User: The target is a histidine kinase from Bacillota.

Target sequence: MMQDFAMHLLDLAHNSISAKATRLDLKVEESPSRDVFEISLSDDGCGMDEATVKKARNPFYTSRTTRRVGLGIPLLEGTTKQCAGKFHLRSTLGKGTVIGSTLPYKCIDRPPLGDVGQCVAMILQAAPTLHLTLDYAYESEKFRLDSDEIKATLGDVPIDEPEILLFIQSYVQEHIKALQHGGKSQ

Starting minibinder: MSAAMKAILRAFVRVRRFIKRRQKDNGGGDDADLLKDYFELFIELVKIEPRDESDDDRRRRRR

Folding the sequences together gives this model.
């Protein structure tokens, strides 16, 4: 059971890495005023056919075989259903996967967002060559991270150096906190 | 990233390169502590920077 959505994102990102994705796009939206919380991941990995998608959504099947693949898909679907949200999963063999969840922001049982900055840093630690983007929105305010932009700025310094990963974690978290703080109401 | 954040990251990369060269030349543990101190300062700058990017921050500064 995931404590927060950052853990959901991280677990699902490991599926993208295992699928040999070269690109992973994360989206997070928080809108108390519209009562919307949304996350999604889109990768260009190997993808799944319909039969594999059905197996990947079954928690009993994935718990027996997912020591190699992870339990992220059924866990996100379960969290989504807990808040009567909408779960979506689209995957095409050879093309990649899109997975996500939209649910009421004010759902009492909704887990917190968690440390998205830590999630981003851990993804880059696990897959330093990945082109990772994060698009975060709080109401009308937006923040975007692009790992290729960071790599271009770093030059010869590897993105997975410990101090660089801590920078990325802090950079993302401080921007998210600033948007949440500037946008808070009630 | 804002132009200011890119400049801050580039400055950190330059400081890191300087300290790493000293470590190679001197073999020093004191240089590891120096890198940690500069990194902590760099992280504090990151905490300040997000507010300089908003239109509201620009308006407040133009008083």
């Amino acid at each position: 059971m995931m404590q927060d959505f950052a853990m959901h994102l991280l677990d699902l990102a490991h599926n993208s890495i295992s699928a040999k994705a070269t690109r992973l796009d994360l989206k997070v939206e928080e809108s108390p005023s519209r009562d919307v919380f949304e996350i999604s991941l889109s990768d260009d990995g190997c993808g799944m056919d319909e039969a594999t998608v059905k197996k990947a959504r079954n928690p009993f099947y994935t718990s027996r075989t997912t020591r190699r693949v992870g339990l992220g898909i059924p866990l996100l679907e379960g969290t989504t259903k807990q808040c009567a949200g909408k779960f979506h999963l689209r995957s095409t063999l050879g093309k990649g996967t899109v997975i996500g969840s939209t649910l009421p922001y004010k759902c009492i049982d909704r887990p917190p967002l968690g440390d998205v900055g830590q999630c981003v840093a851990m993804i880059l630690q696990a897959a330093p060559t990945l082109h990772l983007t994060l698009d975060y929105a709080y109401e009308s305010e937006k923040f975007r991270l692009d790992s290729d932009e960071i790599k271009a700025t770093l030059g010869d310094v590897p993105i997975d150096e410990p101090e660089i990963l801590l920078f990325i974690q802090s950079y993302v978290q401080e921007h998210i906190k600033a948007l949440q703080h500037g946008g808070k109401s009630q | 990233m804002s132009a200011a954040m890119k400049a801050i990251l580039r400055a950190f990369v330059r400081v890191r390169r300087f300290i790493k060269r000293r470590q190679k030349d001197n073999g020093g543990g004191d240089d590891a502590d120096l890198l940690k101190d500069y990194f902590e300062l760099f992280i504090e700058l990151v905490k300040i920077e997000p507010r300089d990017e908003s239109d509201d921050d620009r308006r407040r500064r133009r008083r």

All structures and outcomes here are computed, not measured by experiment.

In the first trial, the binder takes F39I and E53L, both in helix 2. F39 touches the target's E163 and L166, while E53 has no steady partner. Would ordering this give me a better binder?

Expert: No, the prediction is an equivalent binder, so the starting design remains the baseline. I39 reaches only E163, and L53 finds no lasting contact. The aromatic ring at 39 seems dispensable.

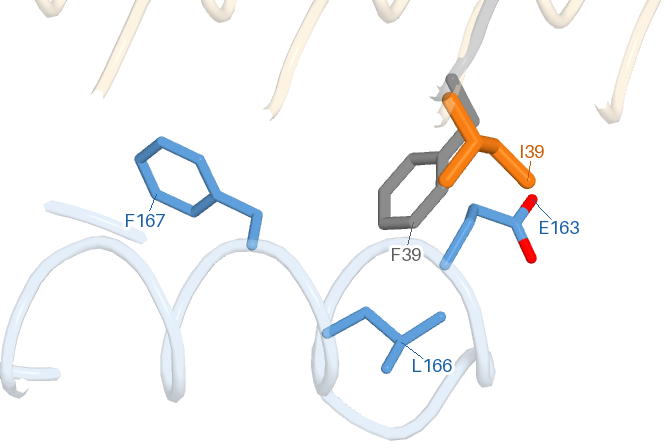
F39I beside the target's E163, L166 and F167, with the old side chain gray, the new one orange and target residues blue. Only one of the repeated predictions is pictured each time, with dashes for its possible hydrogen bonds; a bond that most other predictions lack is treated as absent in the text.

User: Could F42L with P50A, in the same helix, boost binding? F42 has no stable target contact, and P50 rests against the target's E174 and H175.

Expert: Yes, predicted binding rises greatly, and both mutations enter the baseline. A50 keeps those neighbors, and L42 still lacks a steady partner. Replacing proline may regularize the helix, but neither mutation is tested alone.

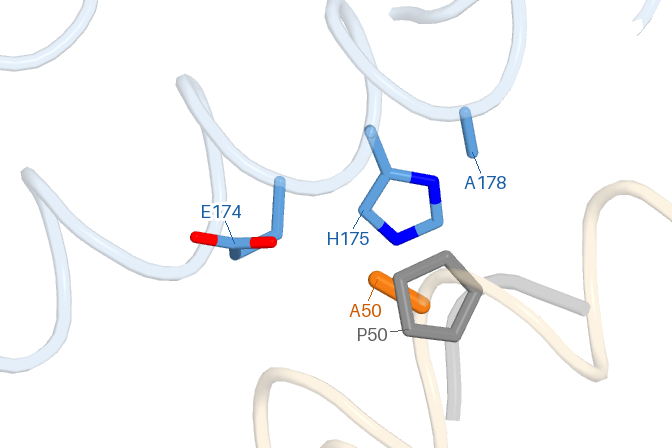
P50A with the target's E174, H175 and A178.

User: Tell me whether M5V with I43Y affects binding. M5, in helix 1, touches the target's F167 and Y171, and I43 touches its L166.

Expert: It seems to: modelled binding weakens, so both are dropped. V5 keeps both aromatic partners, while Y43 meets S170 instead. Valine may fill the space less well, or tyrosine may be too bulky.

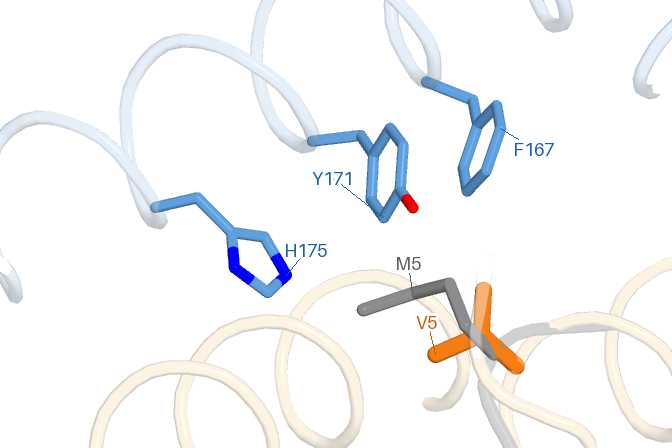
M5V with the target's F167, Y171 and H175.

User: What does K6I do to affinity? K6 forms a salt bridge with the target's E149.

Expert: It leaves predicted affinity about level, and the baseline stands. I6 only grazes E149 and T153, so the salt bridge appears nonessential.

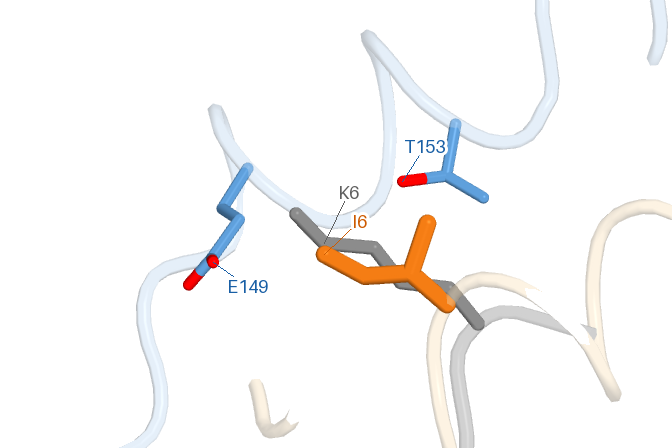
K6I with the target's E149 and T153.

User: How do I8D and A50F change affinity? I8 brushes the target's F167, and A50 sits against its E174 and H175.

Expert: They lower it sharply in the prediction, and are discarded. The binder shifts, with D8 against F167 and F50 reaching Y171 as well as E174 and H175. A charge beside an aromatic ring could be costly, as could crowding at 50.

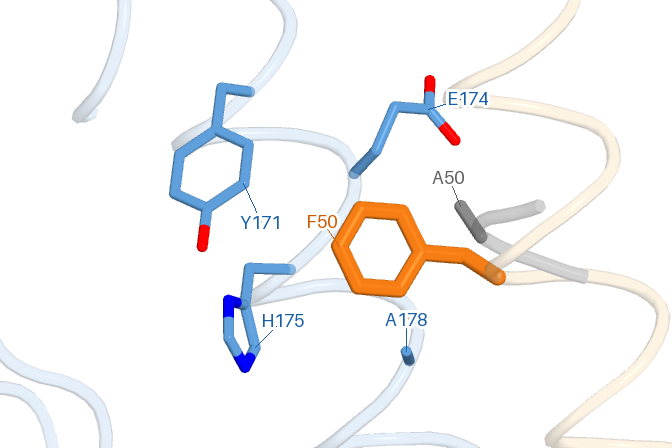
A50F with the target's Y171, E174, H175 and A178, the old binder overlaid on the new pose.

User: Would F39Q give me a better binder? In the baseline, F39 touches only the target's E163.

Expert: Yes, a better one is predicted, and F39Q joins the baseline. Q39 keeps that contact and hydrogen bonds to the backbone of E163. An amide may suit this acidic neighborhood better than a rigid, nonpolar ring.

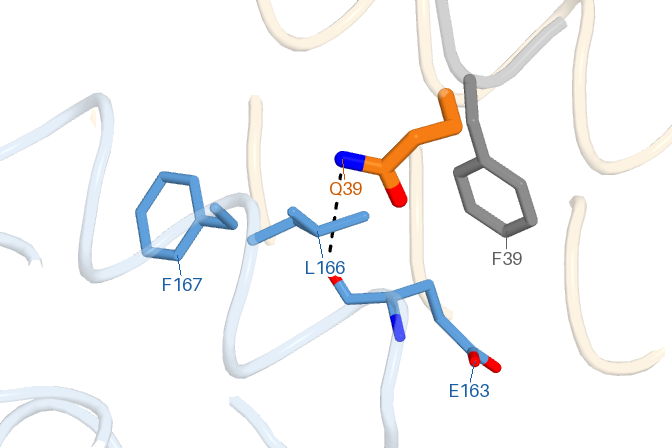
F39Q with the target's E163, L166 and F167.

User: Could K6E boost binding? K6 still pairs with the target's E149.

Expert: No, it is expected to reduce binding, so K6 stays. E6 places a negative charge near E149. Since neutral isoleucine is tolerated, repulsion is a likelier cause than the missing salt bridge.

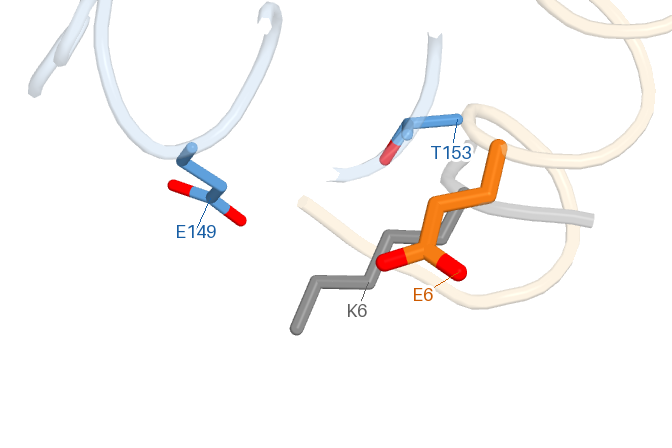
K6E with the target's E149 and T153.

User: Tell me whether E49D affects binding. E49, in helix 2, hydrogen bonds to the target's H175.

Expert: It doesn't appear to in the model, so the baseline is unchanged. D49 makes the same bond, suggesting that either acid can reach the histidine.

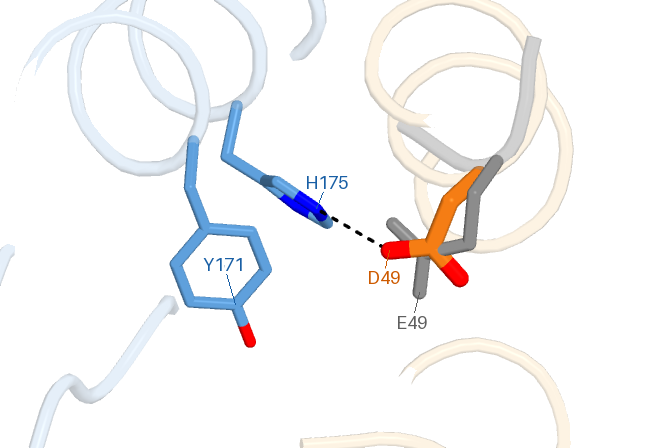
E49D with the target's Y171 and H175.

User: What do L42N and R62Q do to affinity? L42 now lies against the target's F167, while R62, in the tail, has no steady partner.

Expert: They reduce predicted affinity, and neither is kept. N42 hardly reaches F167, Q62 stays unengaged, and the binder's E49 loses its bond to H175. Losing nonpolar cover over F167 is a plausible cause, though it isn't isolated.

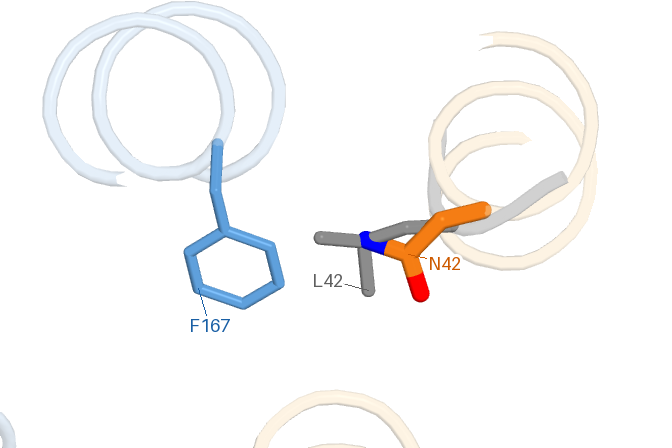
L42N with the target's F167.

User: What is the effect of S54V on affinity? S54, late in helix 2, touches the target's A178.

Expert: Predicted affinity holds steady, so S54 remains. V54 touches both A178 and L179, but the binder's Q39 loses its backbone hydrogen bond, perhaps offsetting the added nonpolar contact.

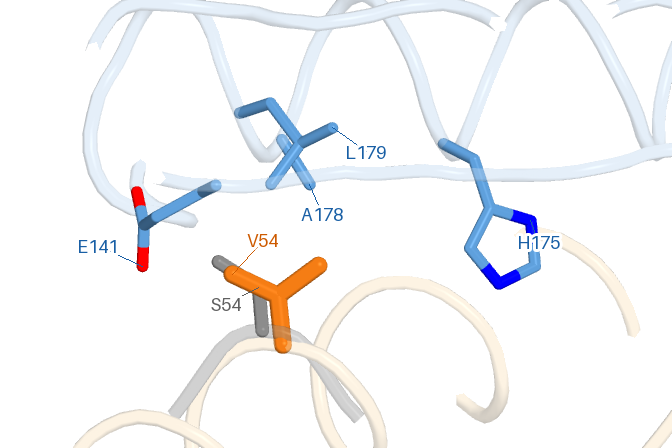
S54V with the target's E141, H175, A178 and L179.

User: Would ordering F12H give me a better binder? F12, in helix 1, lies against the target's E163 and I164.

Expert: No, the prediction is a far worse binder, and F12 stays. H12 makes only glancing contact with either residue. Its smaller, more polar ring probably covers this spot poorly.

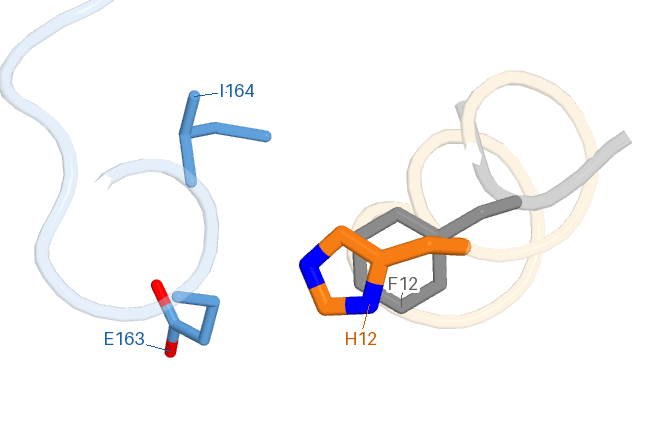
F12H with the target's E163 and I164.

User: Could F12M with R58D boost binding? F12 has those same partners, while R58 forms a salt bridge with the target's E141 and touches its G182.

Expert: No, predicted binding falls, and both are dropped. M12 touches E163 and F167 but leaves I164, and D58 sets a like charge near E141. Either the lost ring or repulsion could be responsible.

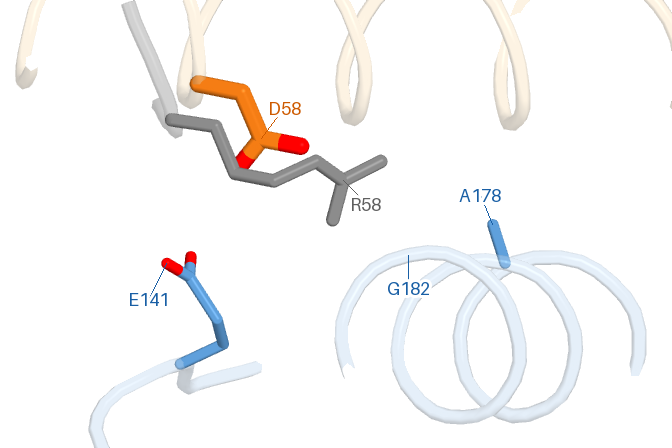
R58D with the target's E141, A178 and G182.

User: Tell me whether R16F with D57Q affects binding. R16, in helix 1, forms salt bridges with the target's E161 and E163. D57, in helix 2, has no lasting contact.

Expert: It seems to: modelled binding improves, and both enter the baseline. F16 lies across V157, E161 and E163, while Q57 touches E141 and hydrogen bonds to the backbone of K142. The binder's R17 also bonds to the backbone of L154. Nonpolar contact may outweigh the salt bridges, and removing an acid near E141 may help, but the credit can't be divided.

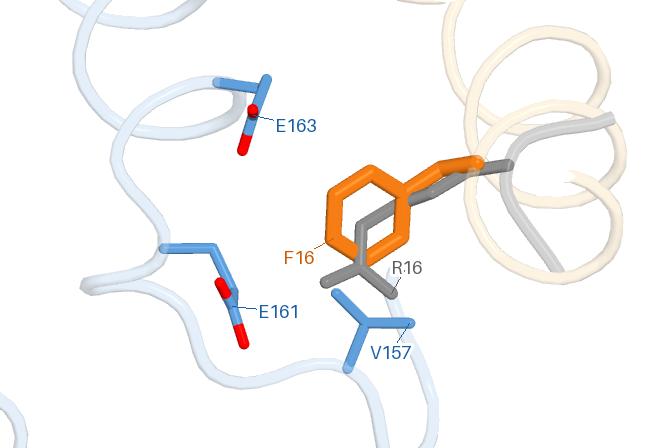
R16F with the target's V157, E161 and E163.

User: What does V13W do to affinity? V13 nestles against the target's L154.

Expert: It cuts predicted affinity heavily, so V13 stays. W13 leaves L154 for V157, E161 and I164, and the binder's F12 loses both E163 and I164. The large ring probably crowds out its neighbor.

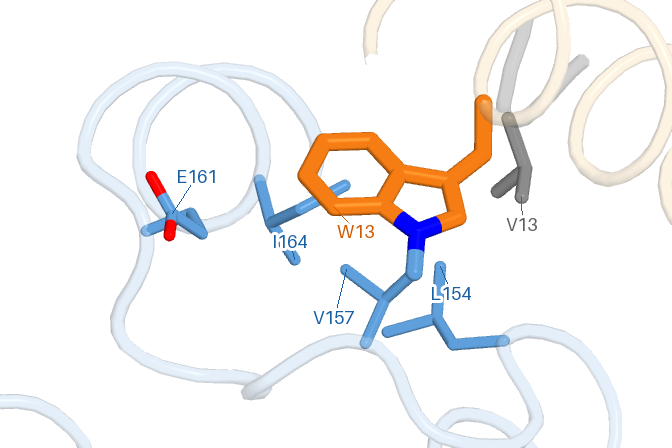
V13W with the target's L154, V157, E161 and I164.

User: How does Q39M change affinity? Q39 touches the target's E163 and L166 and bonds to the backbone of E163.

Expert: Computed affinity barely moves, and Q39 is retained. M39 loses the hydrogen bond but adds F167 to its contacts, which may compensate. A flexible, unbranched side chain may matter more here than the bond itself.

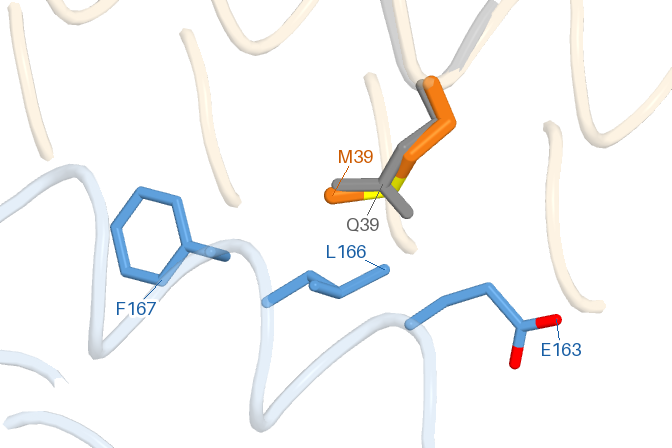
Q39M with the target's E163, L166 and F167.

User: Which design is best overall, and what does this target want?

Expert: The best carries R16F, F39Q, F42L, P50A and D57Q, and is predicted to bind far better than the start, with a confidently modelled interface.

Its sequence: MSAAMKAILRAFVRVFRFIKRRQKDNGGGDDADLLKDYQELLIELVKIEARDESDDQRRRRRR

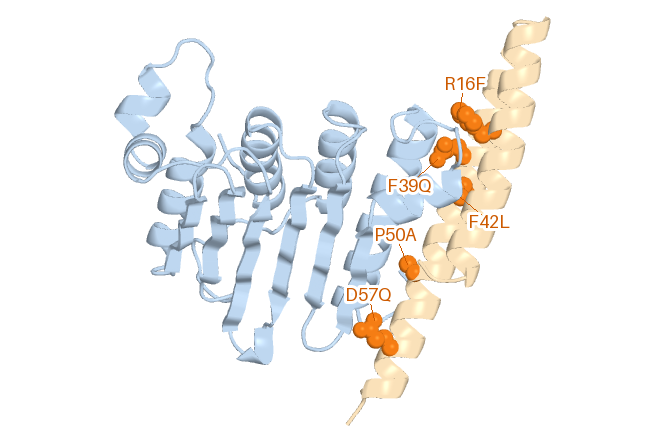
The final complex, with the target pale blue, the binder pale orange and side chains that differ from the start as orange spheres.

The predictions favor a nonpolar core, with the binder's M5, L9, L42 and V46 around the target's F167 and Y171. They also favor phenylalanine at 12 against I164, and a compact residue such as valine at 13 against L154.

Around that core, they favor glutamine or methionine at 39 near E163, and accept either acid at 49 beside H175. Leucine at 42 with alanine at 50 is favored as a pair, as is phenylalanine at 16 with glutamine at 57.

They disfavor histidine at 12, tryptophan at 13 and glutamate at 6 facing E149. With less certainty, because these mutations come paired, they also disfavor aspartate at 58 facing E141, polar residues at 8 and 42, and bulky rings at 43 and 50.